Researcher: How does a small protein grip a surface crowded with charges, where water competes for every polar group and nonpolar patches lie scattered between them? That is the problem at this site on oxygen-insensitive NAD(P)H nitroreductase.

The target sequence is: MTLNDAVARRHTVKAFASGKSLPQEEIETLLNVLRNSPSSVNSQPWHFVVASTPEGREQIAQSTTGAFVYNGPKVLNASHVIALCMRTDLDDAHLQNVLAQEEQDGRFAKPEGKAGQDKSRRGYVDMHRYEQRDIPQWMEKQVYLALGGLLLGAAMLGIDATPMEGFDQRALDQALGLREKGFTSVVLVSLGYRSEEDFNAALPKSRLPREEIFTFV

The starting minibinder, 90 residues long, is: MSRRERLFEVGREFESFVDDRGLNHRELIDNLPEFDASRYEGEDRDFLFSALLYQYYRYSFYWSEDDKEIFFDYFGLSDDERRELRSYER

Backbone model:
């Protein structure tokens, strides 16, 4: 499938075919897409909760109540649901862990390179903590980079995907114990296959004209 | 020392107060009087506020409204400053 075919074909699925599961190889490919997502200064301020069982999806669906009840079926009937989370803090332990992994992976020819990367990353973190005053929004932007890759990766594999912000974030964080682990939920993605009841599949996609969204310089 | 360097230094001073003592969210509220906020005047007070935003983001999930008011009152936060902190609640 070409990239143009994938982007033309993908849409936000409103109804998933229950009982139809992704092949294991394809879900592993999508998890690899998430893991390889770029982030500012390679900060990787994310965590992913993958619900692959009915029980796991039921846990997540507890956050789709009240005003969000319309998202319940999308969670329950999908093959997989991923809660994309951000860290509550880019603490010293996390920054040391990222740096150690980079060293193990051969990113540094000399010790000066490692020290320089550590200093640069910590400078960006401090800038966002104290100067820009936007560290939660900055981390959320990184999670949305991973979201974008996931949606495109799913489209390239012929997998239907639905991002959802309509859930009770505090209820989900509590139900999954995320805050105690240093995480907070950001966005949900249901992965699976559209059902015949998905009315959105029959509708044309709508996007603003090119001349309204591009400036060429 | 540059303005940016002083900003980060003040930010880390409050962070170190919390982290070096191993304070959890409840203990932070109880231990606020042990942090001498009066030393931060003028531009340093503005720098401290940046640290307060960050720590409020980290901990306010766990705080009752009474705890938040204790935090606000201890630092003498204006109504505008209180609204800014509350915008960081998740």

Modeller: Every structure and binding effect here is predicted by computation, and none is measured at the bench. The binder's first helix lies against the target helix bearing Asp126, Arg129, Tyr130 and Glu131. Its third helix runs from target Arg133, past the Asp89 loop, to Arg170 and Arg179. Its C-terminal end also reaches the target.

Researcher: Take each round against the running best. What does Arg12Leu do in the binder's first helix?

Modeller: Predicted binding is about the same, so the swap is not kept. Arginine forms a salt bridge with target Asp126, whereas leucine only grazes target Tyr130. The bridge may be worth little, as often happens when water can satisfy both charges.

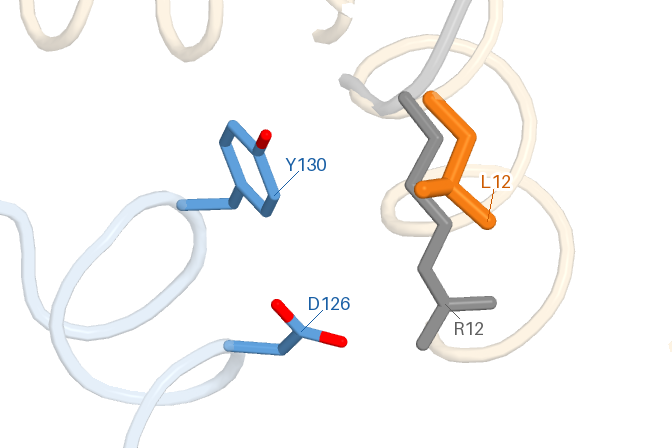
Arg12Leu, with the old side chain in gray, the new one in orange, and target Asp126 and Tyr130 in blue. The close-ups each come from a single predicted structure, whose polar contacts are dashed; only those that persist from model to model count as bonds in the text.

Researcher: And Arg58Tyr, in the third helix?

Modeller: The predicted effect is neutral, and Arg58 stays. Tyrosine gives up the salt bridge to target Asp89 but rests against that residue and Thr88. Nearby, binder Tyr57 loses its hydrogen bond to the backbone of target Arg87. Gains and losses may roughly cancel.

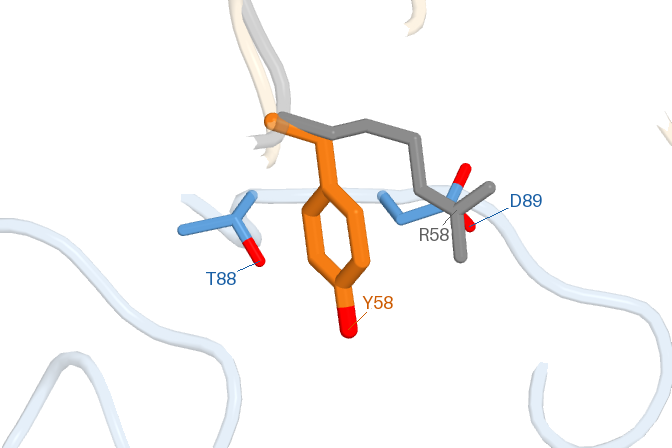
Arg58Tyr beside target Thr88 and Asp89.

Researcher: What about Arg90Leu, at the C terminus?

Modeller: Predicted binding hardly moves, so the start remains the running best. Arginine lies against target Met86 and Thr184 and makes hydrogen bonds involving backbone atoms, but sits near the like charge of target Arg179. Leucine instead touches target Thr88, Arg179 and Thr184. Relief from repulsion may offset the lost bonds.

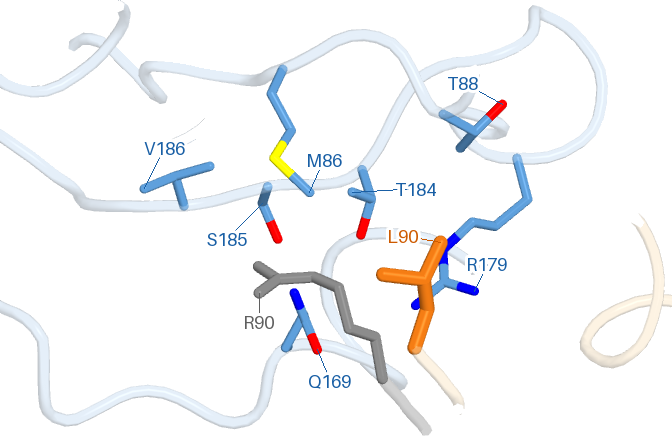
Arg90Leu among target Met86, Thr88, Arg179, Thr184 and Ser185.

Researcher: How does Tyr54Asn, midway along the third helix, fare?

Modeller: It is predicted to bind more tightly and becomes the running best. Tyrosine hydrogen-bonds to target Asp89 and Arg129 and leans on Arg129 and Ile135. Asparagine stays against Arg129 and bonds to its backbone, while binder Glu15 loses its salt bridge to that arginine. The contacts do not readily explain the gain, though a smaller side chain may fit more easily.

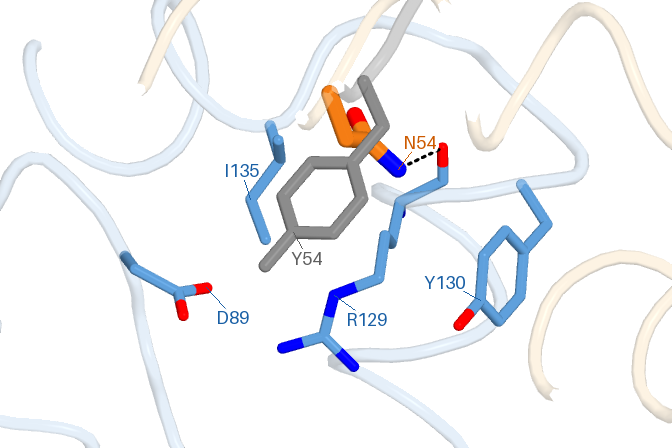
Tyr54Asn with target Asp89, Arg129, Tyr130 and Ile135.

Researcher: What happens with Tyr88Ser, in the fifth helix?

Modeller: The predicted effect is strongly negative, so Tyr88 stays. Tyrosine rests on target Pro136 and hydrogen-bonds to the backbone of target Arg133. With serine, the binder cannot be placed reliably. Aromatic rings pair well with proline, and serine is probably too short to supply either interaction.

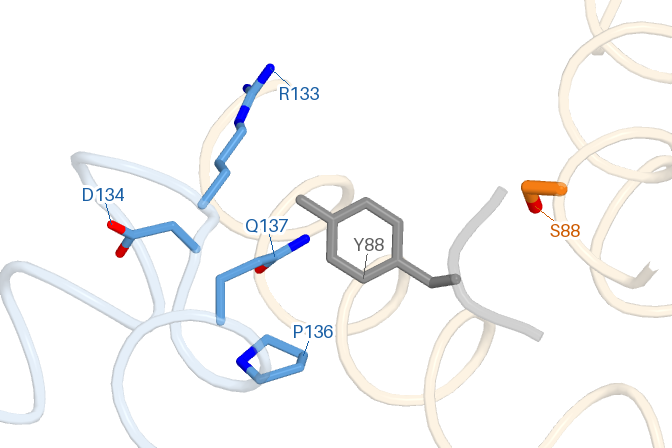
Tyr88Ser, laid onto the earlier design's pose, near target Arg133 and Pro136.

Researcher: And Ser50Asn/Arg58Phe, both in the third helix?

Modeller: The pair is predicted to impair binding and is dropped. Asparagine keeps serine's hydrogen bonds to target Arg133 and the Tyr130 backbone, and also presses on Arg133. Phenylalanine loses the salt bridge to target Asp89 while adding contact with Thr88, Ile135 and Met139. Binder Asp46 and Asn54 lose hydrogen bonds, hinting at a shifted helix, but neither swap can be blamed alone.

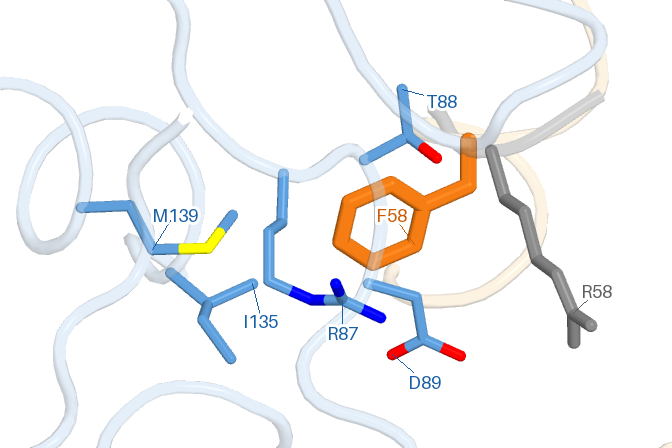
Arg58Phe among target Thr88, Asp89, Ile135 and Met139.

Researcher: What does Phe8Val/Arg90Leu do?

Modeller: This variant is predicted to bind far more weakly, and neither swap is kept. In the first helix, Phe8 covers target Asp126, Met127 and Tyr130; valine no longer reaches Met127. Leu90 meets target Gln169 and Arg170, without arginine's bond to the Ser185 backbone. Since Arg90Leu alone is neutral, suspicion falls on the lost ring, although that comparison uses an earlier design.

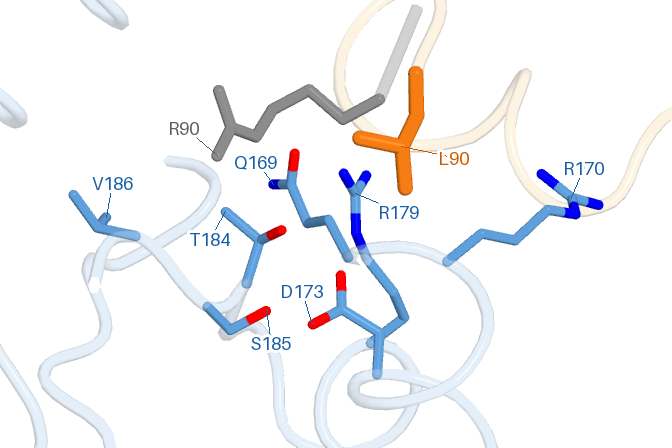
Arg90Leu with target Gln169, Arg170, Arg179 and Ser185.

Researcher: How about Phe61Glu, further along the third helix?

Modeller: It is predicted to impair binding severely, so Phe61 remains. The ring lies against target Arg170, Asp173, Gln174 and Arg179, while the glutamate variant has no dependable modelled arrangement. An acid might seem suited to those arginines, but their flat ends and hydrocarbon stems also offer a ring broad contact, which may matter more.

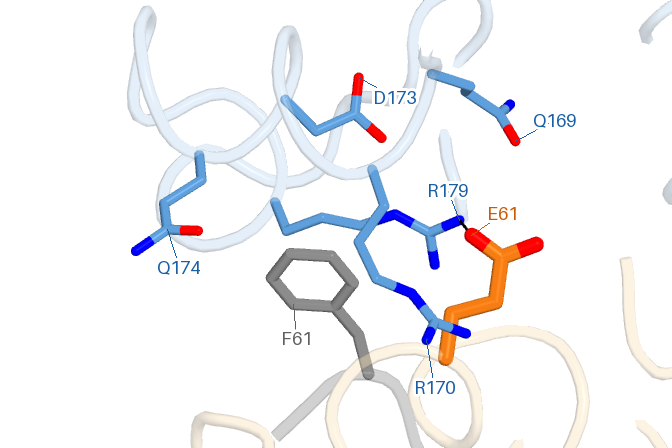
Phe61Glu near target Arg170, Asp173, Gln174 and Arg179.

Researcher: And Tyr57Phe, one helical turn back?

Modeller: The predicted effect is positive, and the swap joins the running best. The ring still sits on target Met86, Thr88 and Pro136, though it loses Met139 and the hydrogen bond to the Arg87 backbone. A hydroxyl must shed water to enter such a largely nonpolar patch, and its bond perhaps fails to repay that cost.

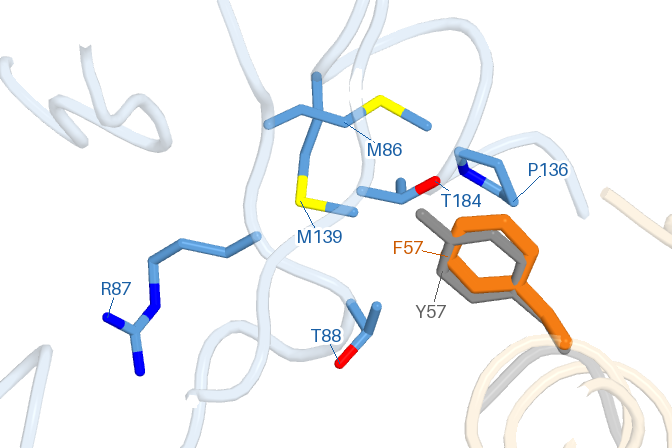
Tyr57Phe with target Met86, Arg87, Thr88, Pro136 and Met139.

Researcher: What comes of Phe8Arg?

Modeller: The design is predicted to bind more weakly, so Phe8 is retained. Arginine gains a salt bridge with target Asp126 and still touches Tyr130, but, like valine, it misses Met127. Nonpolar coverage of this target helix appears more valuable than an added charge pair.

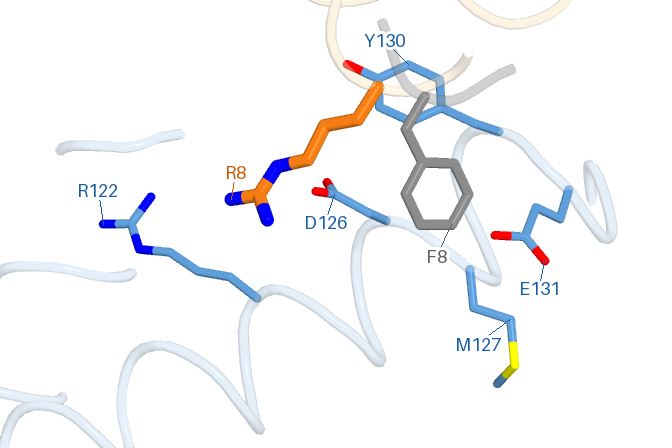
Phe8Arg facing target Asp126, Met127 and Tyr130.

Researcher: What about Ser50Trp?

Modeller: A large loss of binding is predicted, and the swap is set aside. Serine hydrogen-bonds to target Arg133 and the Tyr130 backbone. Tryptophan spreads over target Tyr130, Glu131 and Arg133 without those bonds, and binder Asp46 loses its hold on Arg133. The bulky ring probably disrupts a close polar network.

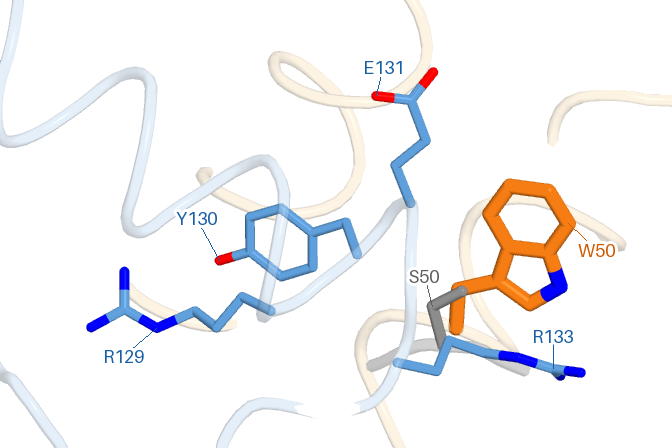
Ser50Trp beside target Tyr130, Glu131 and Arg133.

Researcher: And Tyr62Phe, in the third helix?

Modeller: It is predicted to improve binding and is carried forward. Tyrosine hydrogen-bonds to the backbone of target Arg179 and Glu180; phenylalanine simply lies against both residues. As at binder position 57, the ring may do the useful work while the hydroxyl costs more than it returns.

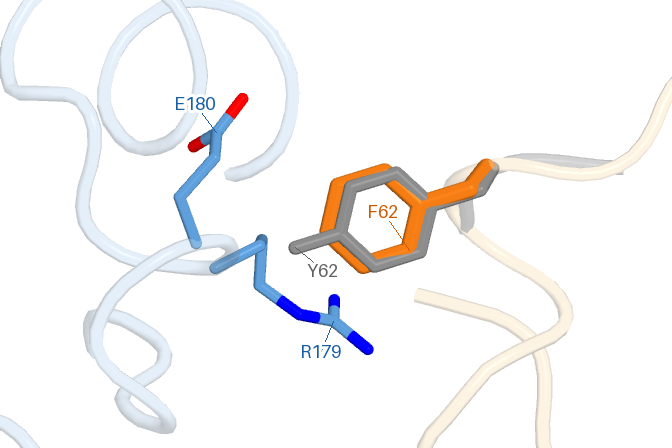
Tyr62Phe next to target Arg179 and Glu180.

Researcher: How does Arg4Trp, early in the first helix, turn out?

Modeller: Its predicted effect is negative, so Arg4 stays. The salt bridge to target Glu131 becomes plain contact with the same residue, and no other contacts change. This charge pair seems to matter, and an indole ring is a poor substitute partner for a carboxylate.

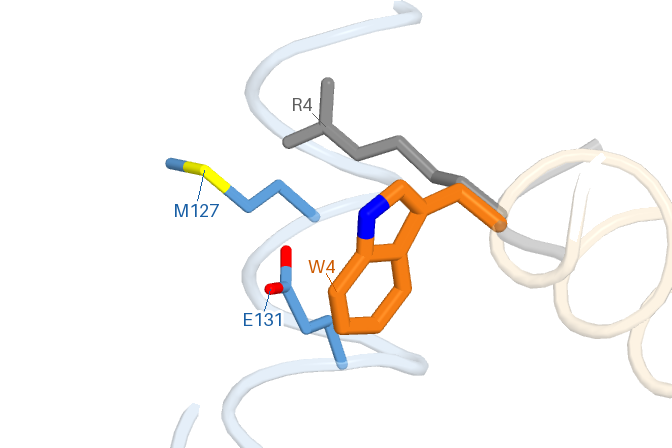
Arg4Trp with target Met127 and Glu131.

Researcher: What does Asn54Thr do?

Modeller: Binding is predicted to be essentially unchanged, and the running best keeps Asn54. Threonine still touches target Arg129 but lacks the hydrogen bond to its backbone. That suggests asparagine's advantage over tyrosine owes more to compactness than to this bond.

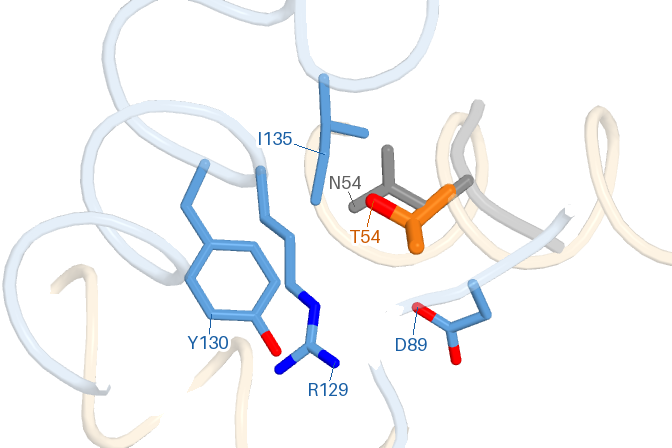
Asn54Thr among target Asp89, Arg129, Tyr130 and Ile135.

Researcher: And Phe61Asp?

Modeller: The variant is predicted to bind much more weakly and is discarded. Aspartate forms a salt bridge with target Arg170 and touches Arg179, but loses the ring's contact with Asp173 and Gln174. Even a properly paired charge apparently cannot replace the aromatic surface.

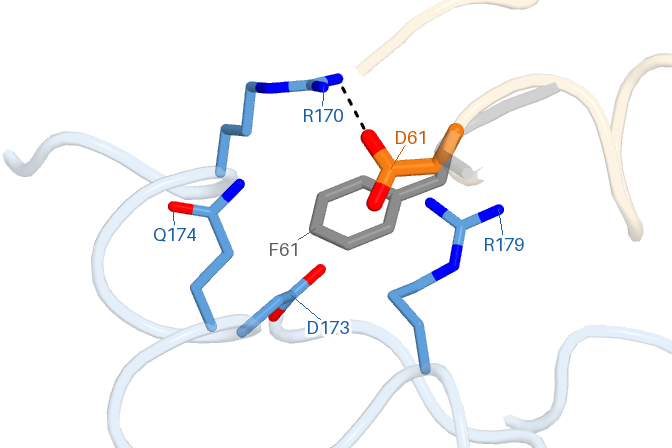
Phe61Asp with target Arg170, Asp173, Gln174 and Arg179.

Researcher: What about Phe61Gln?

Modeller: The predicted effect is sharply negative, so phenylalanine stays. Glutamine preserves the hydrogen bond from the binder's backbone to target Arg170 and lies against Arg170 and Arg179. Because it is neutral, negative charge alone is unlikely to explain the results with the acids.

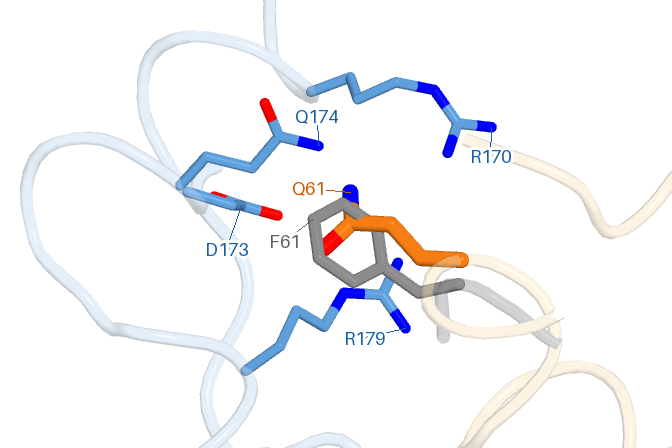
Phe61Gln beside target Arg170, Asp173, Gln174 and Arg179.

Researcher: And Phe61Tyr?

Modeller: It is predicted to bind about as well, leaving the running best unchanged. Tyrosine has the same partners as glutamine, target Arg170 and Arg179, and likewise misses Asp173 and Gln174. The likely requirement is therefore an aromatic ring against the arginines, with those other contacts dispensable.

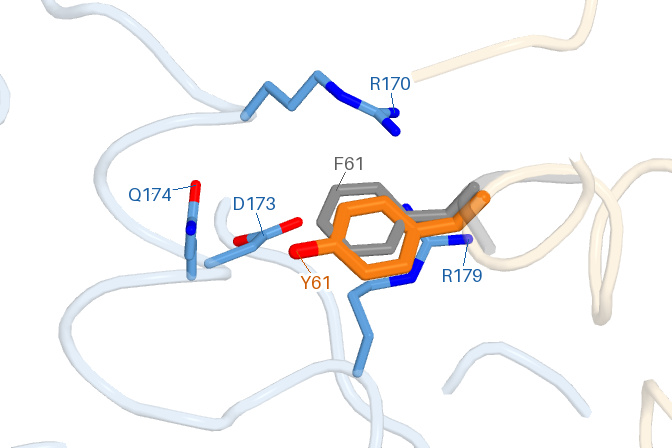
Phe61Tyr facing target Arg170, Asp173, Gln174 and Arg179.

Researcher: What happens with Leu53Ile/Tyr59Phe, both in the third helix?

Modeller: Together they are predicted to improve binding, and both are kept. Isoleucine rests on target Arg133 just as leucine does, and neither ring at position 59 makes lasting contact with the target. The contacts leave the gain unexplained, and neither swap can take the credit alone.

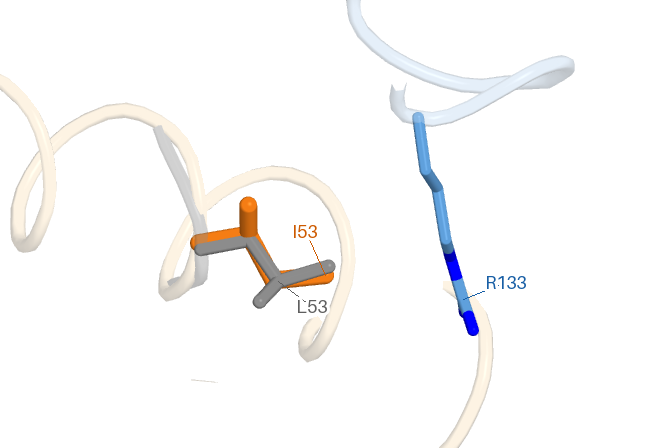
Leu53Ile beside target Arg133.

Researcher: Which design comes out best overall?

Modeller: The one carrying Leu53Ile/Tyr54Asn/Tyr57Phe/Tyr59Phe/Tyr62Phe. It is predicted to bind far more tightly than the start, with a confidently modelled interface.

Its sequence is: MSRRERLFEVGREFESFVDDRGLNHRELIDNLPEFDASRYEGEDRDFLFSALINQYFRFSFFWSEDDKEIFFDYFGLSDDERRELRSYER

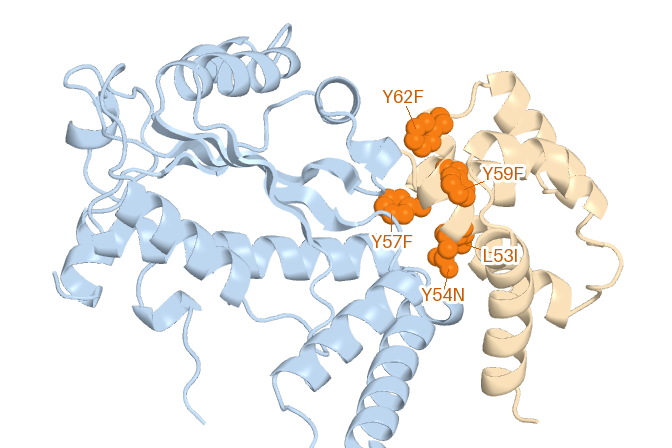
The whole final complex, with the target pale blue, the binder pale orange and the side chains that differ from the start as orange spheres.

Researcher: So what does this target want from a binder?

Modeller: Despite its many charges, the predictions favor well-placed aromatic rings. Binder Phe8 covers target Met127 and Tyr130, binder Tyr88 meets target Pro136, and position 61 needs phenylalanine or tyrosine against target Arg170 and Arg179. At binder positions 57 and 62, phenylalanine is preferred to tyrosine, even at the cost of hydrogen bonds.

Near target Arg129 and Tyr130, they favor compact polar side chains: serine at binder position 50, and asparagine or threonine at 54. Binder Ile53 and Phe59 are supported only as a pair. Binder Arg4 is worth keeping opposite target Glu131, whereas the arginines at 12, 58 and 90 each tolerate the single swap tried. The predictions argue against bulk at 50 or 54, against shrinking Tyr88, and against trading the ring at 8 or 61 for a salt bridge.